Q: The target is preprotein translocase subunit SecA from Actinomycetota, possibly one domain of it, and the binder is a 73-residue miniprotein.
Target sequence: MSEHAGPCAGIPLTEELLDRLLASTSVEAYLGREPVSDCTLTDYLRMMMDGNGMRRADVVRASGLNATVVYDIFAGKSRPGRDRAIALAIGLNCDLRQTQRLLRLAGATELWCRHRRDAIIIWCIDNGLDRAAVDGELRRLGEATLPGATPDATSAIEAHSDDADAADGTAAAAASRR
Starting binder sequence: QISPNFLRRMRRMRENPNIERFLAENPAAKATLEASIESSGYTPEEQAAKRAFLESPDAYDRFLREYRAAQQQ

This is the structural model for those sequences.
């Protein structure tokens, strides 16, 4: 088990931690026994990037996200919305467990296999598909693709809709009515 | 030229036994993956590697051996 390989890799399964918390006689007892990792999103992103031998420019290309967006996220200047976090996970060659951890650190809802679009993304990630292939499967199966695929007018629209990243389809519909 | 990051992702797919079955059993999905190659920003060599992979794992392995041999000349 590689749970103790590093600060970000030592986080137990959520269900195990929850069971331990709920069984504790006090929250102080839990916190004293289970040192909570203070791994941040930026720490985790750097760990994943370094572990893959990637530079930030490699992550930009592999994630399909705009370079400024990626650099700001890695610098801690902005937090990605859910779909941008998914694109980063794909760009960093994350497996499913690593992707779900990245989503939690970003403050986003984990992928859920009972949601159709999420199931497609889970399957793609588990099988190692790259960003272009994931978008291809989403499009083929009638679901919205991930943000930032084109560096032109679409990139400008995404920059204006950062606050609505979780409502990606709604923002696109609003843009098209203009 | 083929980037190391591209090779790592292809290795992950090559080592996954479900991918060969998926491609054989899902010709529409395979066609979608083939159609995405030219628009994905890959170098010509990376595009050729991905085409070989979609043909078969053996074709991919052969492509890489030939590519690496040519790079050493």
């Amino acid at each position: 088990m590689s749970e103790h390989a590093g600060p970000c890799a030592g986080i137990p399964l959520t269900e195990e931690l929850l069971d331990r918390l709920l069984a504790s006689t006090s929250v102080e007892a839990y916190l004293g026994r289970e040192p909570v990792s203070d791994c941040t999103l930026t720490d985790y992103l750097r760990m994943m990037m370094d572990g893959n031998g990637m530079r930030r420019a490699d992550v930009v290309r592999a994630s399909g996200l705009n370079a400024t967006v990626v650099y700001d996220i890695f610098a801690g200047k902005s937090r990605p919305g859910r779909d941008r976090a998914i694109a980063l996970a794909i760009g960093l060659n994350c497996d499913l467990r690593q992707t779900q951890r990245l989503l939690r650190l970003a403050g986003a809802t984990e992928l859920w296999c009972r949601h159709r679009r999420d199931a497609i993304i889970i399957w793609c990630i588990d099988n190692g598909l790259d960003r272009a292939a994931v978008d291809g499967e989403l499009r083929r199966l009638g679901e919205a693709t991930l943000p930032g695929a084109t560096p032109d007018a679409t990139s400008a629209i995404e920059a204006h809709s950062d606050d609505a990243d979780a409502a990606d389809g709604t923002a696109a519909a609003a843009a098209s009515r203009r | 030229q083929i980037s190391p990051n591209f090779l790592r992702r292809m290795r992950r797919m090559r080592e996954n036994p479900n991918i060969e079955r998926f491609l054989a059993e899902n010709p529409a999905a395979k066609a979608t993956l083939e159609a995405s190659i030219e628009s994905s920003g890959y170098t010509p060599e990376e595009q050729a590697a991905k085409r070989a992979f979609l043909e078969s794992p053996d074709a991919y392995d052969r492509f890489l051996r030939e590519y690496r041999a040519a790079q050493q000349q």
How does the starting design sit?

A: Its first helix carries most of the polar grip. Binder R8 hydrogen-bonds to the backbone of the target's N52, R9 to the backbone of I90 and L129, and R12 reaches N93 and its neighbours. Helix 2 sets F22 against the target's W123. Helix 3 lays A29, T32 and L33 along the target's R140, G136 and A133. Beyond it, binder Y42 hydrogen-bonds to the target's D130, and K50 forms a salt bridge with the same residue. These poses, like every verdict that follows, come from a structure prediction model and not from the bench, so whether any of these designs really binds is unknown.

Q: The first step combines R12W, N16E and F22W. In the baseline, R12 bonds to the target's N93 and to the backbone of N93, C94 and I125, N16 bonds to N127, and F22 packs on W123. Could the three together give the binder a tighter hold on the target?

A: No, a looser hold is predicted, and the starting design stays the baseline. The model doesn't settle on a placement for the variant, so there are no new contacts to read. One likely factor is that tryptophan at 12 cannot replace arginine's several hydrogen bonds, but the three mutations are not separated.

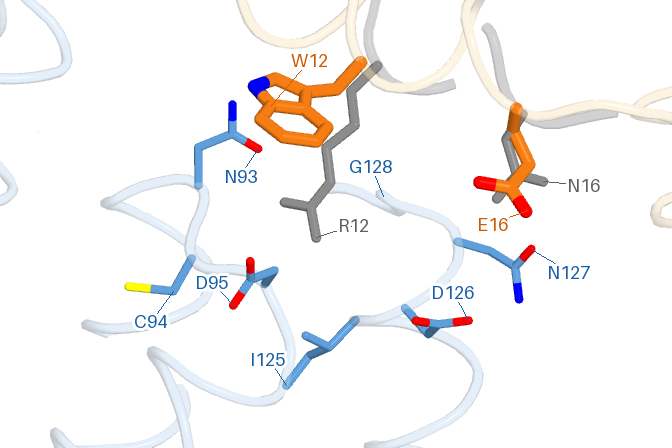
Binder mutations R12W and N16E, old side chains gray and new ones orange, laid onto the earlier pose near target residues N93, C94, D95 and N127 in blue. Here and below, any dashes link polar atoms that lie close in one sampled model; the text counts only contacts that most of the models share.

Q: Next come R9K, N18Y and A28L. R9 bonds to the backbone of the target's I90 and L129 and packs on D130, while N18 and A28 only graze N127 and R140. Does binding get worse or better?

A: Worse, most likely, so the baseline is unchanged. Again the prediction gives no trustworthy pose. Lysine keeps the positive charge at 9 but offers fewer hydrogen bonds than arginine, which may matter here. The two larger side chains at 18 and 28 could equally be at fault.

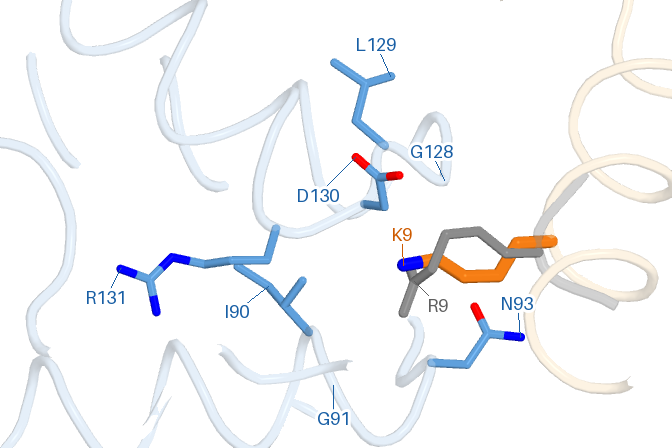
Binder mutation R9K, laid onto the earlier pose near target residues I90, N93, L129 and D130.

Q: The third step pairs P4E with S39R. Neither P4 nor S39 has a lasting contact with the target. Should this variant be considered a downgrade from the baseline?

A: No, an upgrade, and by a large predicted margin; both mutations are carried forward. The contacts don't explain it. E4 still touches nothing steadily, and R39 ends up near the target's R139, where two positive charges should repel if anything. Elsewhere, binder L33 now also packs on the target's L129. Which mutation matters is not isolated.

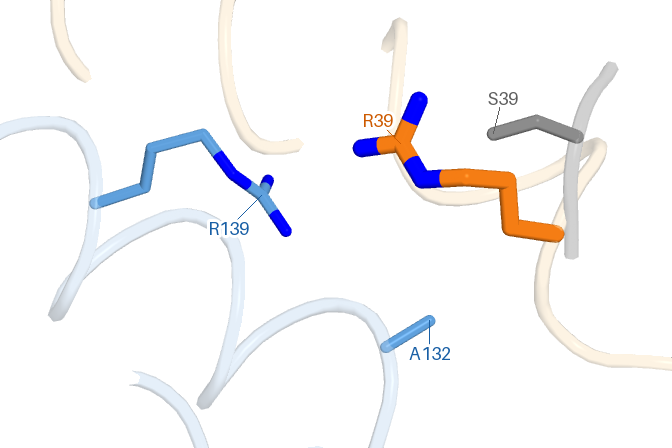
Binder mutation S39R, near target residues A132 and R139.

Q: From that new baseline, I19F is tried alone. I19 makes only light contact with the target's W123, N127 and L129. Could the mutation tighten the hold?

A: Yes, a tighter hold is predicted, and F19 joins the baseline. The ring now packs firmly on all three of those target residues. Binder R9 also gains packing on G128, while A29 loses its contact with R140. The likely reason is size: phenylalanine fills space that isoleucine leaves partly open.

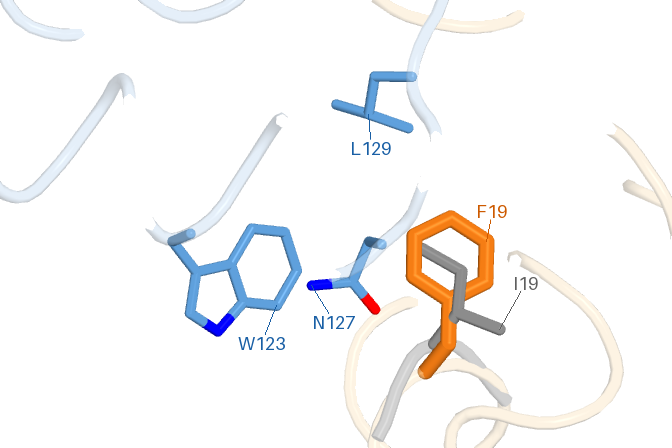
Binder mutation I19F, near target residues W123, N127 and L129.

Q: What about F19V, which swaps that ring, packed on W123, N127 and L129, for a small branched side chain? Better or worse?

A: Far worse, most likely, and F19 stays in the baseline. The model no longer finds a pose it can stand behind. Since this is a single mutation, the predicted loss belongs to it: in this setting valine is probably too small to cover what the ring covered.

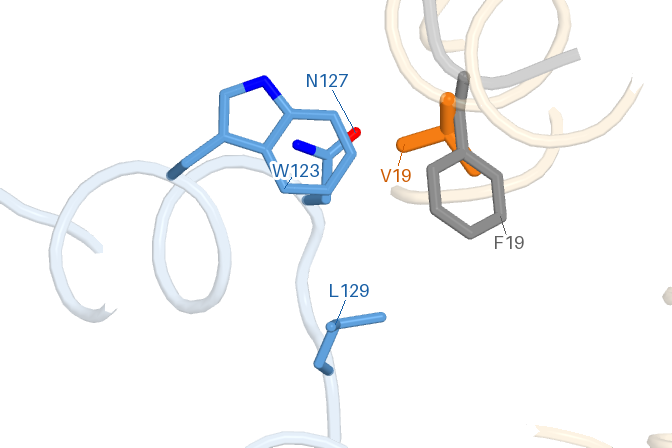
Binder mutation F19V, laid onto the earlier pose near target residues W123, N127 and L129.

Q: L33F comes next, also alone. L33 packs on the target's L129 and A133. Is the variant a downgrade?

A: No, essentially a lateral move by prediction, so L33 is kept. F33 holds on to A133 but lets go of L129. Binder S36 picks up packing on A133, and R12 loses its packing on D95. Both side chains are greasy, which probably explains why this alanine-lined patch accepts either.

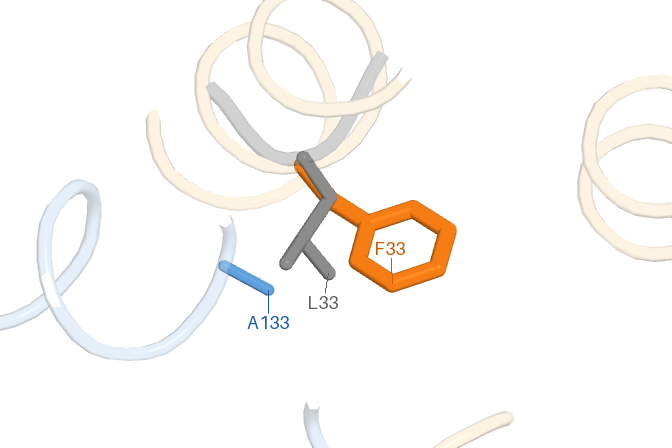
Binder mutation L33F, with the old binder laid onto the new pose, near target residue A133.

Q: Now F19V returns, this time with T32S and K50Y. F19 packs as before, T32 packs on the target's G136, and K50 has its salt bridge with D130. Could this trio hold more tightly?

A: Yes, a tighter hold is predicted, and all three mutations enter the baseline. The binder shifts on the target. V19 packs on L129 only, S32 hydrogen-bonds to the backbone of G136 and packs on G136 and R140, and Y50 both hydrogen-bonds to D130 and packs on it. With the shift, binder R9 bonds to N93, M13 packs on D130 and N16 bonds to the backbone of N127, while R12 loses C94 and D95. Valine alone was predicted to hurt, so the gain presumably depends on its partners, though nothing shows which one.

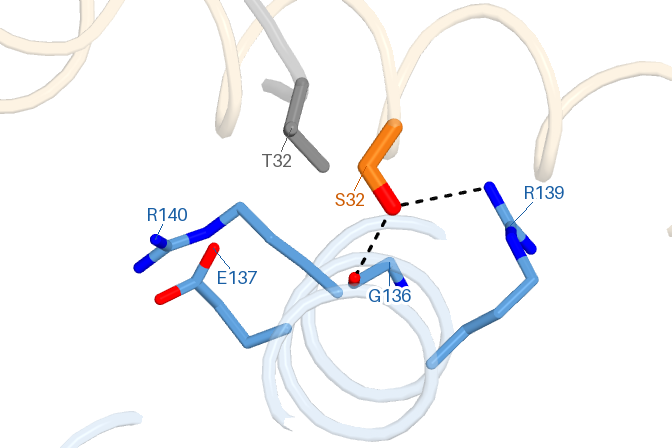
Binder mutation T32S, near target residues G136, E137, R139 and R140.

Q: The next step is A35D with Y42F. A35 has no steady contact, and Y42 hydrogen-bonds to the target's D130. Better or worse?

A: Far worse, most likely; the baseline stands. D35 just grazes the target's R139, and F42 has only slight contact with D130 and A132. Phenylalanine lacks the hydroxyl that tyrosine uses to bond with D130, a plausible cause, but the pair is not separated.

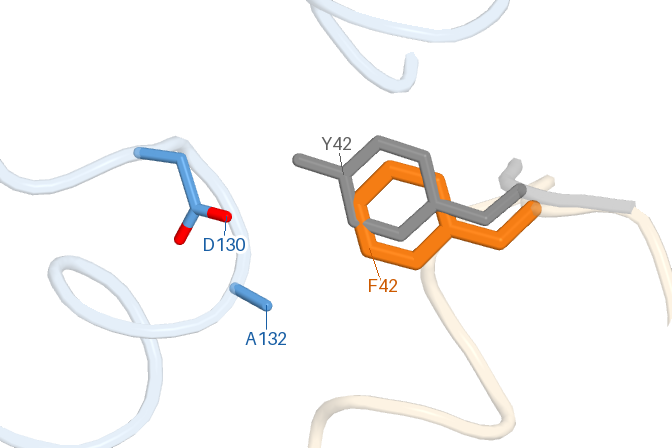
Binder mutation Y42F, with the old binder laid onto the new pose, near target residues D130 and A132.

Q: Then S3D, S32E and T43Q together. S3 lightly touches the target's D58 and R61, S32 bonds to the backbone of G136 and packs on G136 and R140, and T43 packs on R61. Is this a downgrade?

A: Yes, a steep downgrade is predicted, and none of it is kept. No reliable pose emerges. Glutamate is longer than serine and charged, so it may not fit where S32 sits close to G136. The other two mutations remain possible culprits.

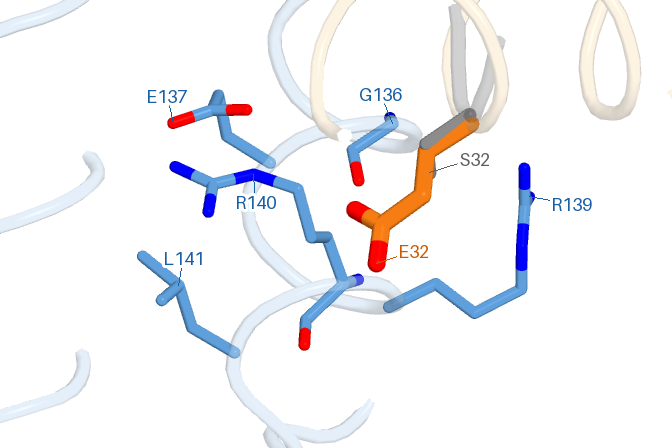
Binder mutation S32E, laid onto the earlier pose near target residues G136, E137, R139 and R140.

Q: How about R8S, F22H and A35D? R8 bonds to the backbone of the target's N52, F22 packs on W123 and E137, and A35 touches nothing steadily. Could the hold become tighter?

A: No, the hold is expected to stay similar, so the baseline is unchanged. S8 loses its target contact altogether. H22 keeps the packing on W123 and E137 and adds a hydrogen bond to E137, D35 brushes R139, and binder N16 gains a bond to N127. The new polar contacts may offset the one lost at 8.

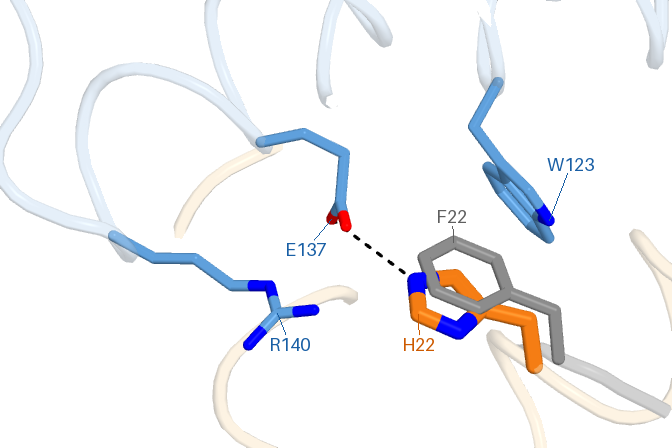
Binder mutation F22H, near target residues W123, E137 and R140.

Q: Next, R9M with R39K. R9 bonds to the target's N93 and the backbone of I90 and packs on N93 and D130, while R39 sits near R139. Does binding change for better or worse?

A: Most likely neither, and the baseline keeps both arginines. M9 retains only the packing on D130. K39 leaves the same positive charge facing R139. The contacts don't show why losing the hydrogen bonds of R9 appears to cost so little.

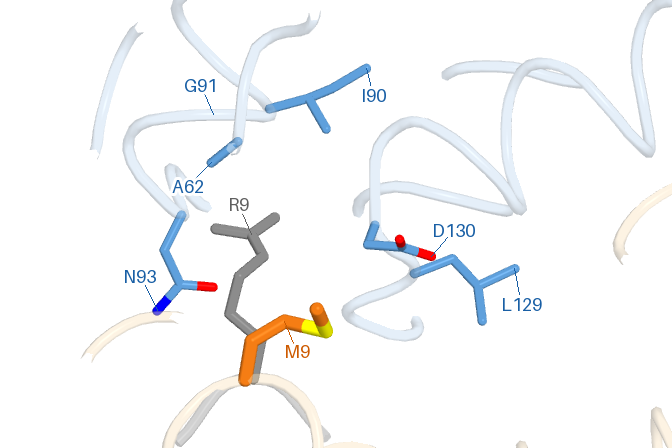
Binder mutation R9M, near target residues I90, N93, L129 and D130.

Q: And A35V with Y50H? A35 has no steady contact, while Y50 bonds to the target's D130 and packs on it. A downgrade?

A: No, another lateral move by prediction, and neither mutation is carried forward. V35 now packs on the target's R139, binder A28 packs on R140, and H50 keeps both the hydrogen bond and the packing at D130. Histidine is also an aromatic ring that can hydrogen-bond, which probably makes it a fair stand-in for tyrosine.

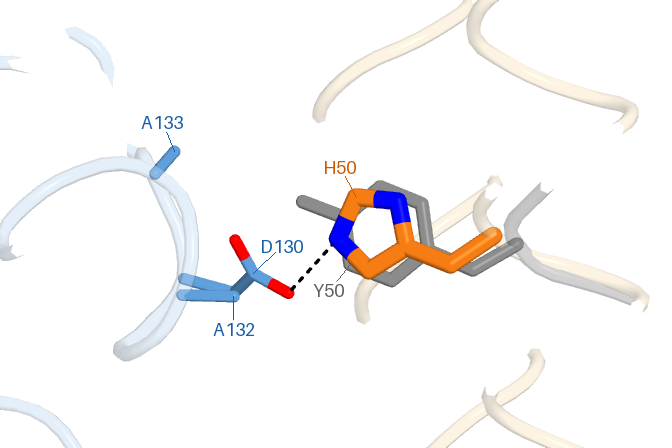
Binder mutation Y50H, near target residues D130, A132 and A133.

Q: The next pair is R12Y and N18D. R12 bonds to the target's N93, and N18 to N127. Could they strengthen the hold?

A: No, a much looser hold is predicted, and the baseline stays. The model can't place this variant with confidence. A bulky ring at 12 may fit poorly where a flexible chain lay, but N18D changes a contact residue too, so the blame stays shared.

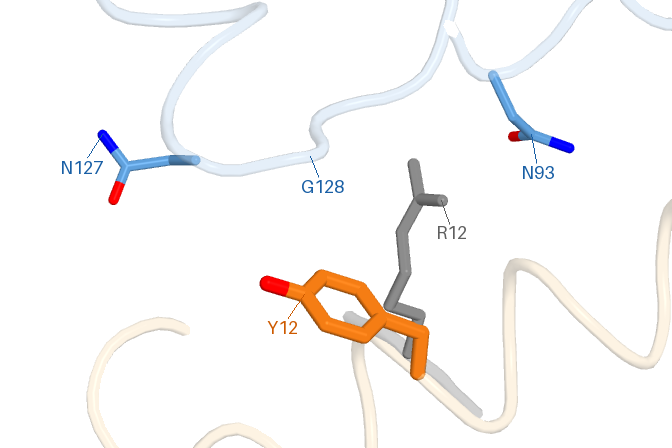
Binder mutation R12Y, laid onto the earlier pose near target residues N93, N127 and G128.

Q: What if position 12 changes alone, as R12M, giving up the bond to the target's N93? Better or worse?

A: Most likely neither, so R12 remains. M12 makes only a faint contact with N93, and binder Y50 gains packing on A132. Methionine is flexible like arginine but uncharged, which suggests that the charge at 12 is not essential in this pose.

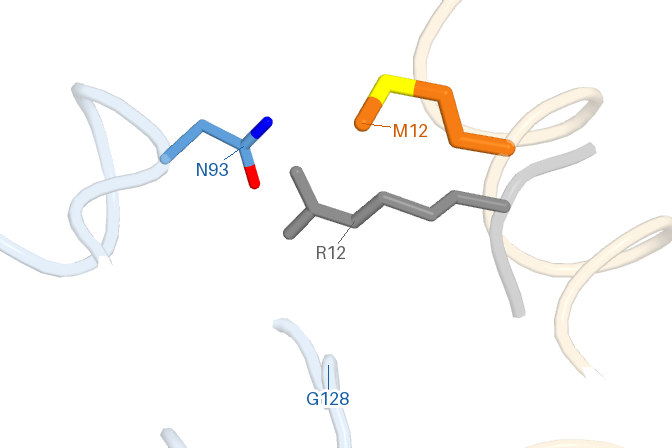
Binder mutation R12M, near target residues N93 and G128.

Q: F22Y is also tried alone. F22 packs on the target's W123 and E137. Is it a downgrade?

A: No, essentially level by prediction, and F22 is kept. Y22 holds the same packing and adds hydrogen bonds to E137 and R140, while binder R12 loses its bond to N93. Keeping an aromatic ring against W123 probably preserves the hold; why the extra bonds bring no gain is not clear from the contacts.

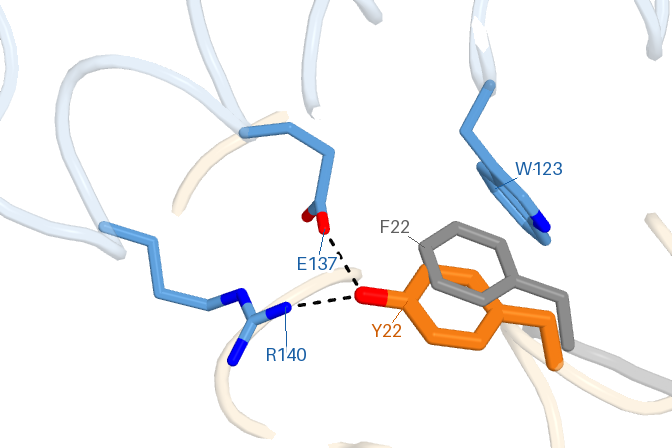
Binder mutation F22Y, near target residues W123, E137 and R140.

Q: Then N5E, F22P and L33K. N5 packs on the target's M54 and D58, F22 on W123 and E137, and L33 on A132 and A133. Could the trio grip more tightly?

A: No, a far looser hold is predicted, and the baseline is unchanged. No dependable pose is found. Proline tends to disrupt helices and removes the ring at 22, a likely contributor, though the other two mutations also alter contact residues.

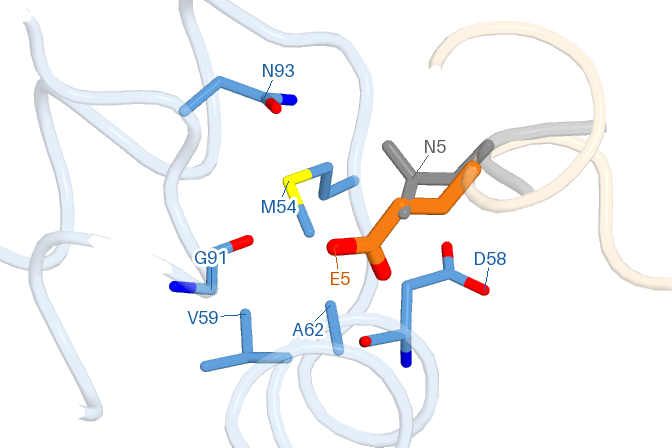
Binder mutation N5E, laid onto the earlier pose near target residues M54, D58 and N93.

Q: Last, S32T with L33M. S32 bonds to the backbone of the target's G136 and packs on G136 and R140; L33 packs on A132 and A133. Better or worse?

A: Worse, most likely, so both are dropped. T32 keeps every contact S32 had, and binder N16 gains a bond to N127, but M33 packs on A133 alone. That lost packing may be part of the cost, though the two mutations are not told apart.

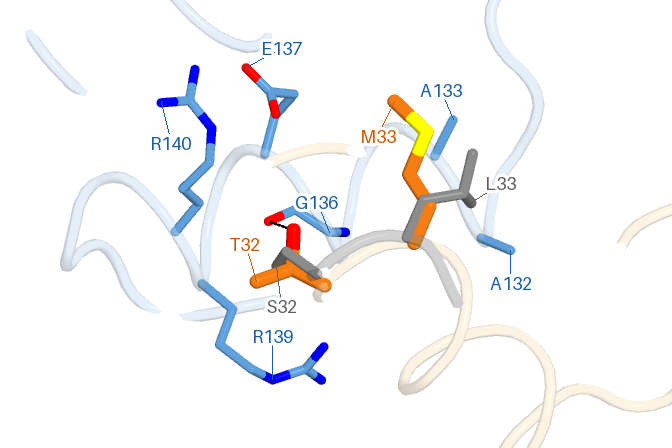
Binder mutations S32T and L33M, near target residues A132, A133, G136 and R140.

Q: So which design finishes on top?

A: The one formed when F19V, T32S and K50Y came in together, on top of P4E and S39R. It is predicted to be far better than the start.
Final binder sequence: QISENFLRRMRRMRENPNVERFLAENPAAKASLEASIERSGYTPEEQAAYRAFLESPDAYDRFLREYRAAQQQ

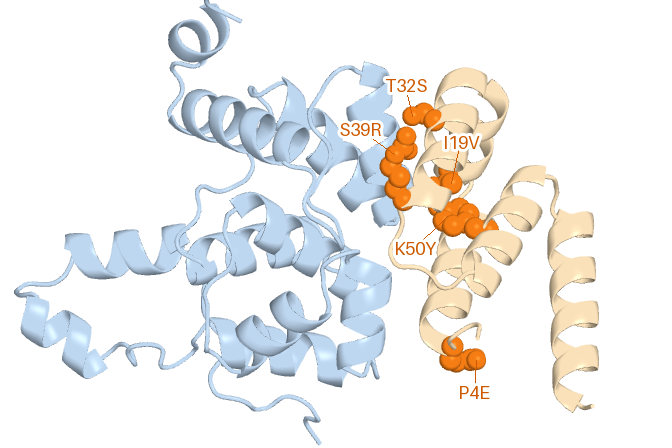
The whole final complex, target pale blue and binder pale orange, with the side chains that differ from the start as orange spheres.

Q: What does this target want from a binder?

A: The predictions favor an aromatic ring at 22 against the target's W123 and E137: phenylalanine and tyrosine score alike, and histidine holds up in company. At 33, facing A132 and A133, they favor a greasy side chain, leucine or phenylalanine; methionine and lysine appear only in losing groups. Serine at 32 suits the tight spot by G136, while glutamate there belongs to a badly losing group.

Around D130, they favor rings that can hydrogen-bond: tyrosine at 50, with histidine a likely substitute, and tyrosine at 42, where losing the hydroxyl is the suspected fault. Position 19 wants a greasy side chain whose best size depends on the pose: phenylalanine beat isoleucine, and valine failed alone yet sits in the best design.

On helix 1, arginine or methionine serves at 12, while tryptophan and tyrosine appear only in losing groups. Arginine at 9 makes many contacts, yet methionine matched it alongside R39K. What to avoid, with less certainty, is proline at 22 and added acids at 3 and 5, close to the target's D58, since each was tried only in company. The large gain from P4E and S39R remains unexplained, so it is better kept as a pair than turned into a rule.